# A nanobody at the helix and strand of a DUF1659 protein

The starting design is a nanobody that sits across a helix and a neighbouring strand of its target, a DUF1659 domain-containing protein from Companilactobacillus. Every structure and binding effect described here is a computer prediction, not a measurement.

Target sequence: MDWEKTSINLTMTNDKYAKGKMVRSFNNIVANPTKEQIDLLVEGLIMLSDGDAFLKAEIIKHDAMVTE

Starting nanobody, numbered sequentially along the chain: EVKLVESGGGLVQPGGSLRLSCAASGRTISTAAGGWYRQTPGKQRDLVAGIFGNDRTVYGDSVKGRFTISRDNTKNTVYLQMNSLKPEDTAVYYCAAQLYKYSTGLLRFYWGQGTQVTVSS

The predicted pose of the binder on its target:
Amino acid sequence: MDWEKTSINLTMTNDKYAKGKMVRSFNNIVANPTKEQIDLLVEGLIMLSDGDAFLKAEIIKHDAMVTE
Amino acid sequence: EVKLVESGGGLVQPGGSLRLSCAASGRTISTAAGGWYRQTPGKQRDLVAGIFGNDRTVYGDSVKGRFTISRDNTKNTVYLQMNSLKPEDTAVYYCAAQLYKYSTGLLRFYWGQGTQVTVSS
């Protein structure tokens, strides 16, 4: 198994969003993001927002199996 | 749950200095991301200075070099030192801290009630 790429989805909440939620996606991030790195990203996104709250982060890793 | 109270605002001449304080009660803000925002009538709140949970700081372009955000964790207080004040800095200043709301688990800003800063000759 060889790591290929990692993405992160951040779910933000705000009454102004159509279903009260919006997902922000970041592709091609570091292979193994740390809690501290994710915290900094979330803190910054809240600072940039007009009243957003953060609900959850989802990390998606793609691994490739290389035969031979 | 948390209460943020700003103090230190007032009237000051151009070129003067003020130090704003934001004291938190009910919960600690010692590792919370937070900041100072300001607002003039009819406009959105602007970020003046932010402090991240790891104590990194960021500043708006118009205040960089003149304002300093800091905190004293023994006093559960965040400060804004404002030097070389200009009439353009006149606004209501709000402190904020990012905390999880216990009932929902959401991470969001909690806000103080604001303190007026007026820079006028």
């Amino acid at each position: 198994m060889d790591w290929e790429k990692t993405s992160i989805n951040l779910t933000m909440t705000n009454d102004k969003y159509a279903k009260g939620k919006m997902v922000r996606s970041f592709n091609n991030i570091v292979a193994n993001p740390t809690k501290e790195q994710i915290d900094l990203l979330v803190e910054g996104l809240i600072m940039l927002s007009d009243g957003d709250a953060f609900l959850k982060a989802e990390i998606i890793k793609h691994d490739a199996m290389v035969t031979e | 749950e948390v209460k943020l109270v700003e103090s230190g605002g007032g009237l000051v001449q151009p070129g003067g200095s003020l130090r704003l304080s934001c004291a938190a009660s009910g919960r600690t803000i010692s590792t919370a991301a937070g900041g100072w925002y300001r607002q003039t009538p009819g406009k959105q709140r602007d970020l003046v200075a932010g402090i991240f949970g790891n104590d990194r700081t960021v500043y708006g372009d118009s205040v960089k070099g003149r304002f300093t955000i800091s905190r004293d964790n023994t006093k559960n207080t965040v400060y804004l030192q404002m030097n070389s004040l200009k009439p353009e800095d006149t606004a209501v200043y709000y402190c904020a801290a990012q905390l999880y709301k216990y009932s929902t688990g959401l991470l969001r800003f909690y806000w103080g009630q604001g303190t007026q800063v007026t820079v006028s000759s």

Binder residues A33, F52, Q98 and F109 cover the target helix between L40 and M47, and framework Y37 hydrogen-bonds to the backbone of target M47. Binder residues 106 to 108, in CDR3, follow the target strand from A53 to L55. Each variant is built from and compared with the template, the best design so far.

## CDR3 and the target helix

What happens when G34N in CDR1 is combined with F109W in CDR3?

Predicted binding is far weaker. In the template, G34 grazes target M47, and F109 rests on the hydrophobic target pair I46 and M47. Both replacements add bulk near that methionine, but the variant has no reliable pose to show what either does.

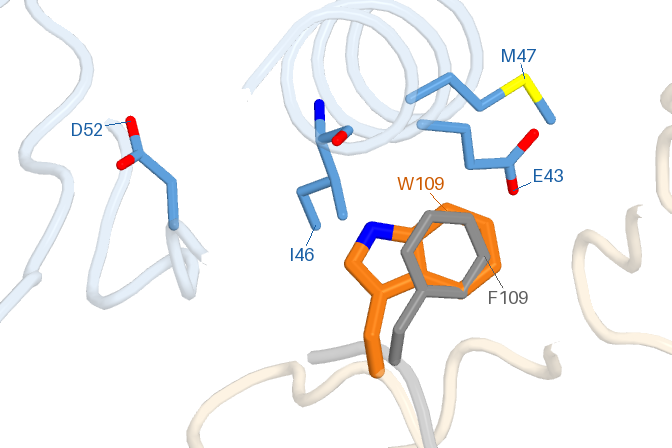
F109W laid onto the template's pose, with the old side chain gray, the new one orange, and target E43, I46, M47 and D52 blue. Throughout, dashed lines are the polar contacts of just the one model drawn; the discussion ignores those that don't recur across predictions.

How does F109W fare alone?

It is expected to hurt greatly. Tryptophan is aromatic too, yet the model can no longer place the binder with confidence. Its double ring may be too large for the space beside target I46 and M47.

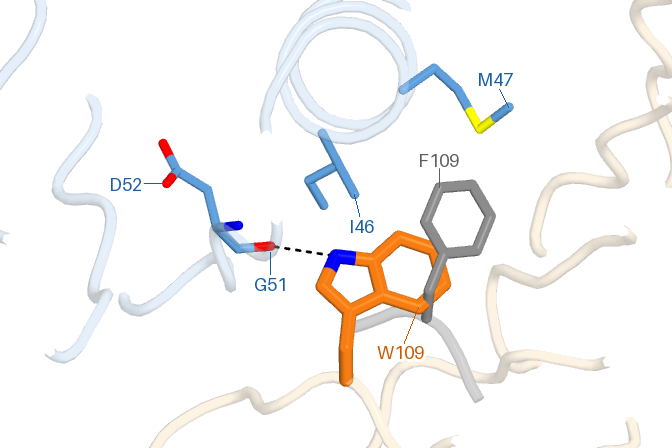
F109W beside target I46, M47, G51 and D52.

What about A33H, N54I and Q98Y, one replacement in each CDR?

The modelled interface deteriorates sharply, leaving the pose uncertain. Template A33 lies against target E43, while binder N54 only brushes target L40. Binder Q98 contacts target E43 and I46 and hydrogen-bonds to the E43 backbone. Two new rings could crowd that glutamate, though their effects cannot be separated here.

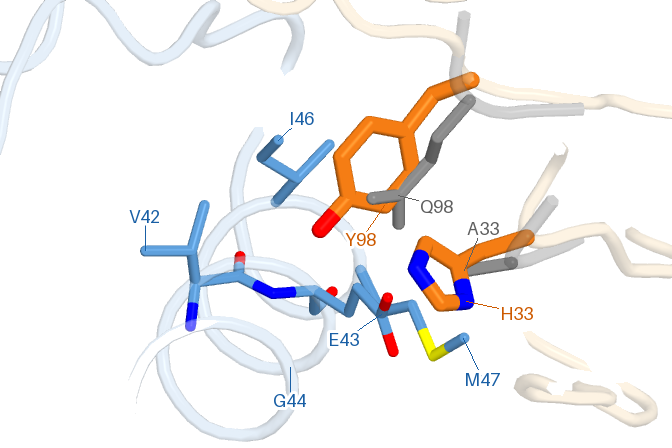
Q98Y and A33H overlaid on the template's pose near target E43, I46 and M47.

And if A33H is paired with F109Q?

This pair is predicted to impair binding severely, and no dependable pose emerges. Histidine is much larger than the alanine against target E43, and glutamine puts a polar amide where phenylalanine covers target I46 and M47. Either could be responsible.

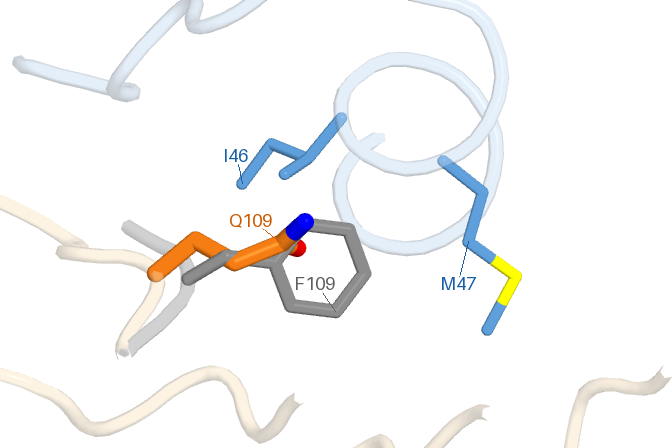
F109Q in the template's pose, with target I46 and M47.

## CDR1 and CDR2 around target L40 and M47

What follows from G34L together with G50M and N54Y in CDR2?

Predicted binding is much weaker. The two template glycines lightly touch target M47, and binder N54 skims target L40. Larger side chains could in principle extend these contacts, but the binder has no settled position, perhaps because they cannot all fit.

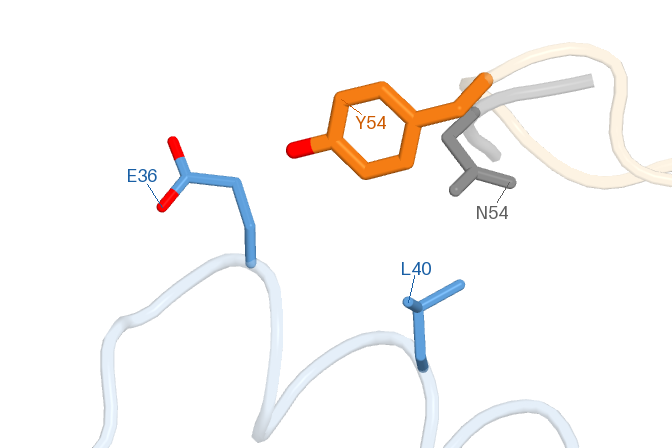
N54Y laid onto the template's pose near target E36 and L40.

How do G50N, F52W and L106Y compare with the template?

They are expected to hurt badly, and the new contacts cannot be assigned. Template F52 spreads over target L40, E43, G44 and M47, with binder G50 at the edge of that methionine, while binder L106 meets target A53 and L55. Both helix and strand contacts are altered, so the loss cannot be pinned on tryptophan.

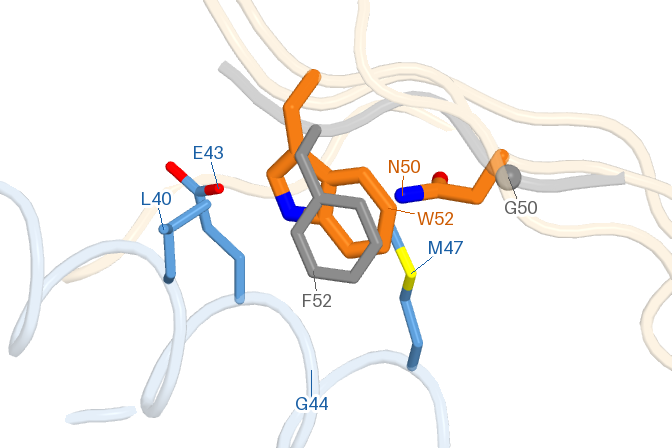
F52W and G50N overlaid on the template's pose, with target L40, E43, G44 and M47.

## CDR3 along the target strand

What does L106H do by itself?

The modelled interface deteriorates severely, with no trustworthy pose remaining. Leucine offers a nonpolar surface to target A53 and L55. Histidine is flatter and more polar, and probably a poor match for side chains that cannot hydrogen-bond with it.

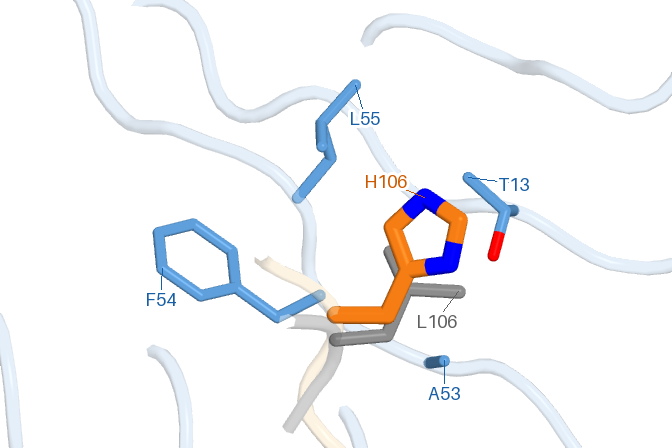
L106H in the template's pose beside target T13, A53, F54 and L55.

What comes of combining A33K, L106V and R108K?

Binding is predicted to be far weaker. Lysine at binder position 33 might pair with target E43, but there is no convincing pose to support that. Valine shortens the side chain reaching target A53 and L55, and R108K replaces the arginine lying on target A53. Their individual costs are unknown.

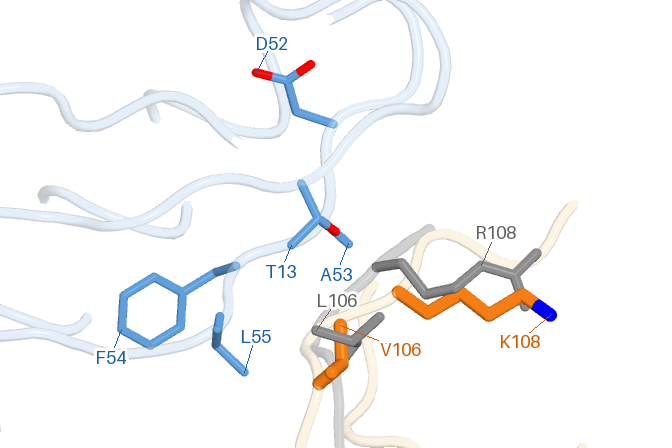
L106V and R108K laid onto the template's pose near target D52, A53, F54 and L55.

Where does a variant with I51D, Q98R and L106Y stand?

It is predicted to impair binding greatly, and its placement is unresolved. I51D puts a charge at a CDR2 position that only skims target M47 and may support the nanobody's own core. Q98R replaces the amide bonded to the target E43 backbone, and L106Y brings a ring to the strand contact. Any of these could contribute.

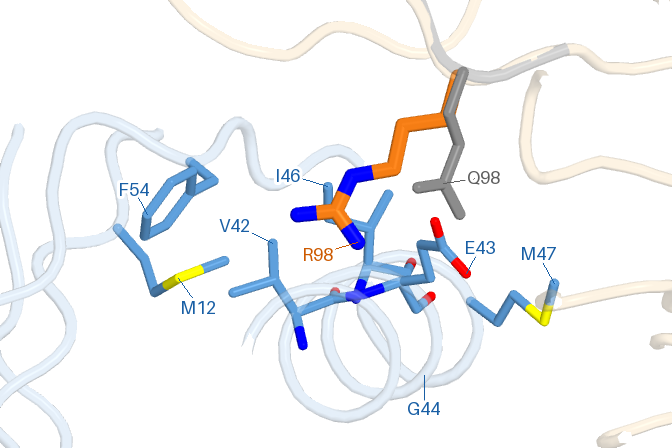
Q98R overlaid on the template's pose among target V42, E43, I46, M47 and F54.

## The surroundings of target E43

What is the effect of G53S and V58I in CDR2?

Predicted binding is stronger, and this variant becomes the template. Binder S53 keeps glycine's backbone hydrogen bond to target E43 and adds one through its hydroxyl. Binder I58 just reaches target M47, where valine has no steady contact, and binder N54 now settles against target L40. The added bond is a plausible cause, although neither replacement is tested alone.

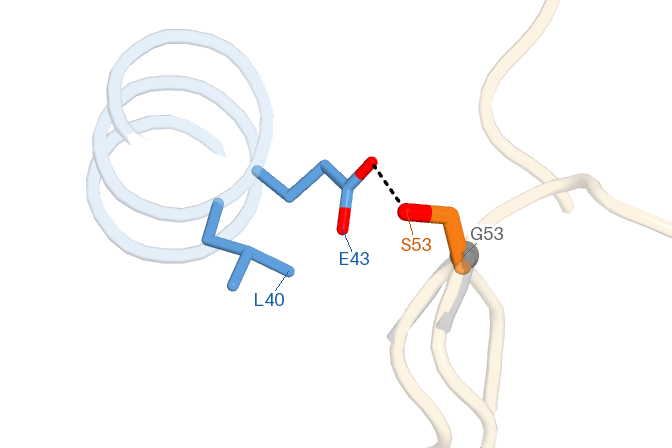
G53S with target L40 and E43.

On this template, how does Q98Y perform alone?

It is expected to hurt considerably, and the binder cannot be placed reliably. Glutamine fits against target E43 and I46 while donating a hydrogen bond to the helix backbone. A rigid tyrosine ring probably cannot reproduce that geometry.

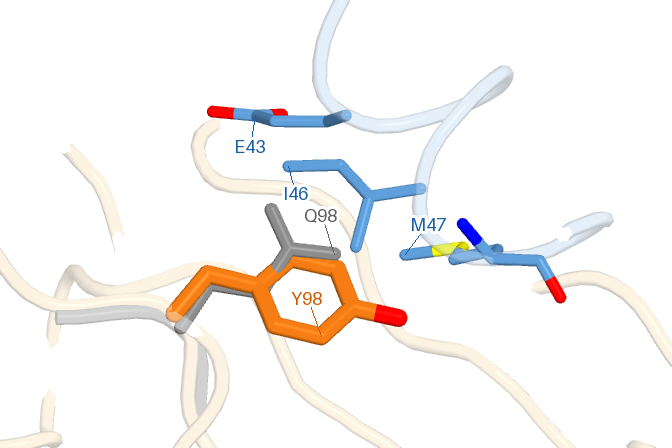
Q98Y beside target E43, I46 and M47.

What if the replacement is Q98K?

Predicted binding is again far weaker, with the pose in doubt. Lysine is flexible and opposite in charge to target E43, but glutamine's hydrogen bond goes to that residue's backbone. The position seems to depend on the reach and shape of the neutral amide.

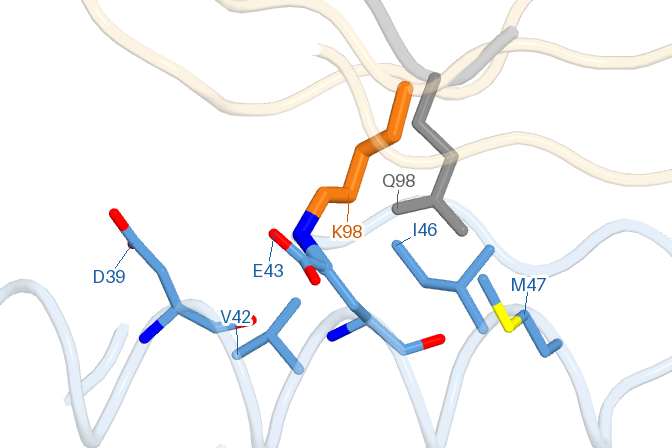
Q98K with target D39, V42, E43, I46 and M47.

## The hydrophobic patch and its edges

How does the template respond to G34M with L106W?

The modelled interface deteriorates greatly and gives no clear pose. Methionine adds a long side chain where glycine grazes target M47, and tryptophan replaces the leucine on target A53 and L55. The result fits a preference for leucine at binder position 106, but G34M may also matter.

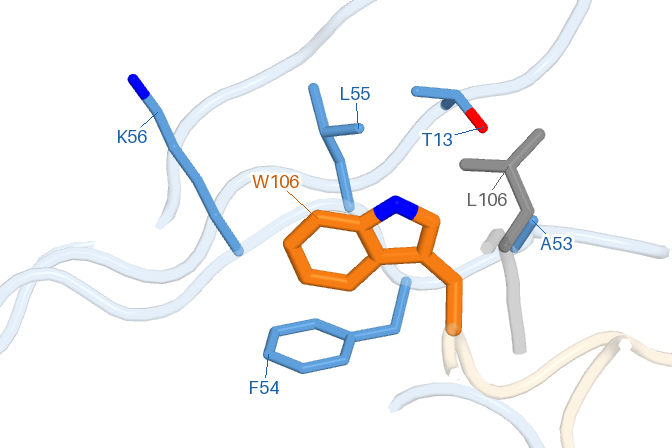
L106W near target T13, A53, F54, L55 and K56.

What does F109P do?

It is predicted to improve binding and is carried into the template. Proline keeps the contact with target I46 and exchanges target M47 for G51, in the adjoining loop. An aromatic ring is therefore unnecessary here. The compact proline may fit better, or may steady CDR3 by restricting its backbone.

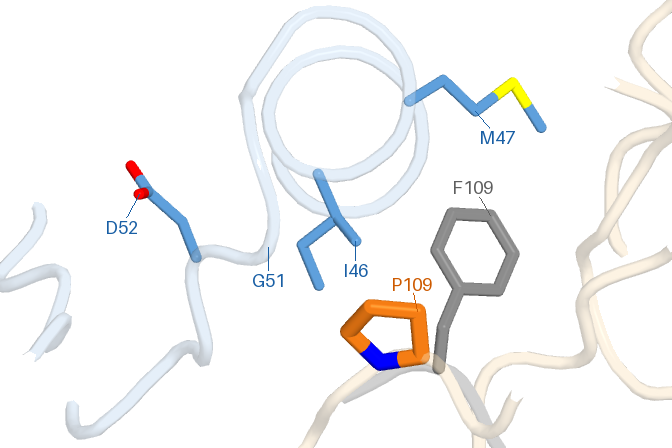
F109P beside target I46, M47, G51 and D52.

How does N54R in CDR2 turn out?

Predicted binding is weaker, so asparagine stays. Arginine lies against target E36 and forms salt bridges with target E36 and D39, but gives up asparagine's contact with target L40. Exposed charge pairs compete with water and may not repay the lost packing.

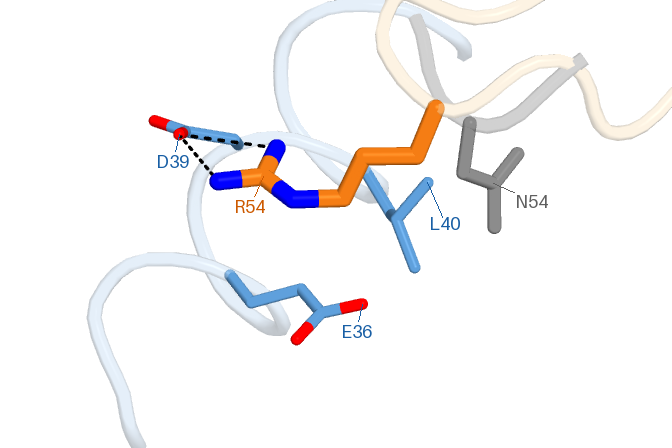
N54R with target E36, D39 and L40.

What about A33V together with G50L?

The pair is expected to hurt severely, and no credible pose is found. Both replacements add nonpolar bulk facing the helix, where alanine meets target E43 and glycine brushes target M47. Space is probably tight at one or both positions.

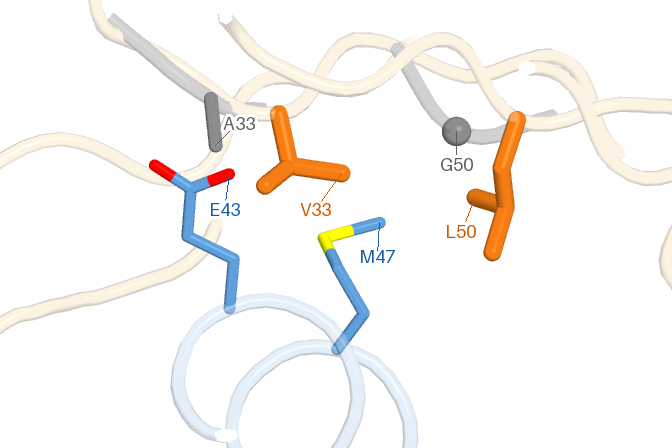
A33V and G50L laid onto the template's pose near target E43 and M47.

What happens with G34V, K101D and L107K?

The modelled interface improves, and all three join the template. Like the leucine before it, binder K107 lies on target I46 and F54 and shares a backbone hydrogen bond with F54. Its charged tip adds a salt bridge to target E43. Binder V34 still only grazes target M47, and position 101 has no steady target contact before or after. The contacts point to lysine, but no variant isolates it.

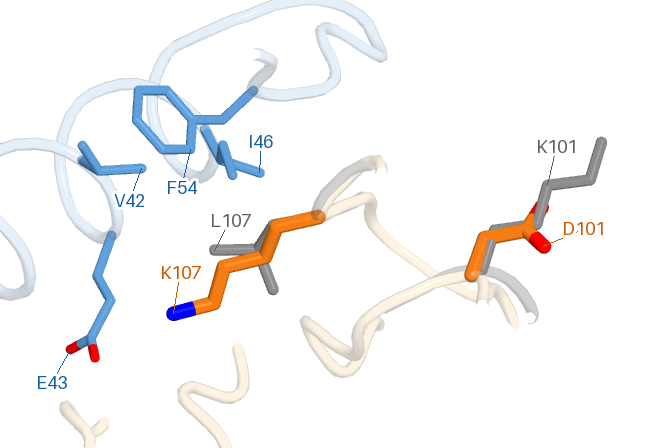
L107K and K101D, with target V42, E43, I46 and F54.

## The whole interface

The best design overall carries G34V, G53S, V58I, K101D, L107K and F109P. Its predicted binding is far stronger than that of the start, and its interface is modelled with moderate confidence.

Final sequence: EVKLVESGGGLVQPGGSLRLSCAASGRTISTAAVGWYRQTPGKQRDLVAGIFSNDRTIYGDSVKGRFTISRDNTKNTVYLQMNSLKPEDTAVYYCAAQLYDYSTGLKRPYWGQGTQVTVSS

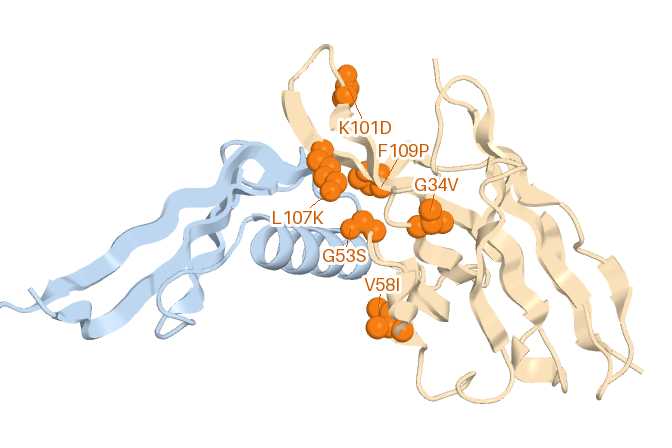
The final complex, with the target pale blue, the binder pale orange, and side chains that differ from the start as orange spheres.

What does this target want from a binder?

The predictions favor covering target L40, I46 and M47 while supplying polar partners for target E43. In the best design, binder F52 spans the helix, framework Y37 and L47 meet target M47, and a compact P109 rests on target I46. Around target E43, the favored binder residues are a small A33, a hydroxyl at 53, glutamine at 98 for the backbone bond, and lysine at 107, which adds charge while keeping its packing. Along the strand, the models favor binder L106 and retain the backbone pairing of position 107 with target F54.

The predictions argue against tyrosine or lysine at binder position 98, histidine at 106, tryptophan at 109, and an arginine at 54 that trades packing for salt bridges. Larger residues at binder positions 33 and 50 also look risky, though that evidence comes only from combined replacements.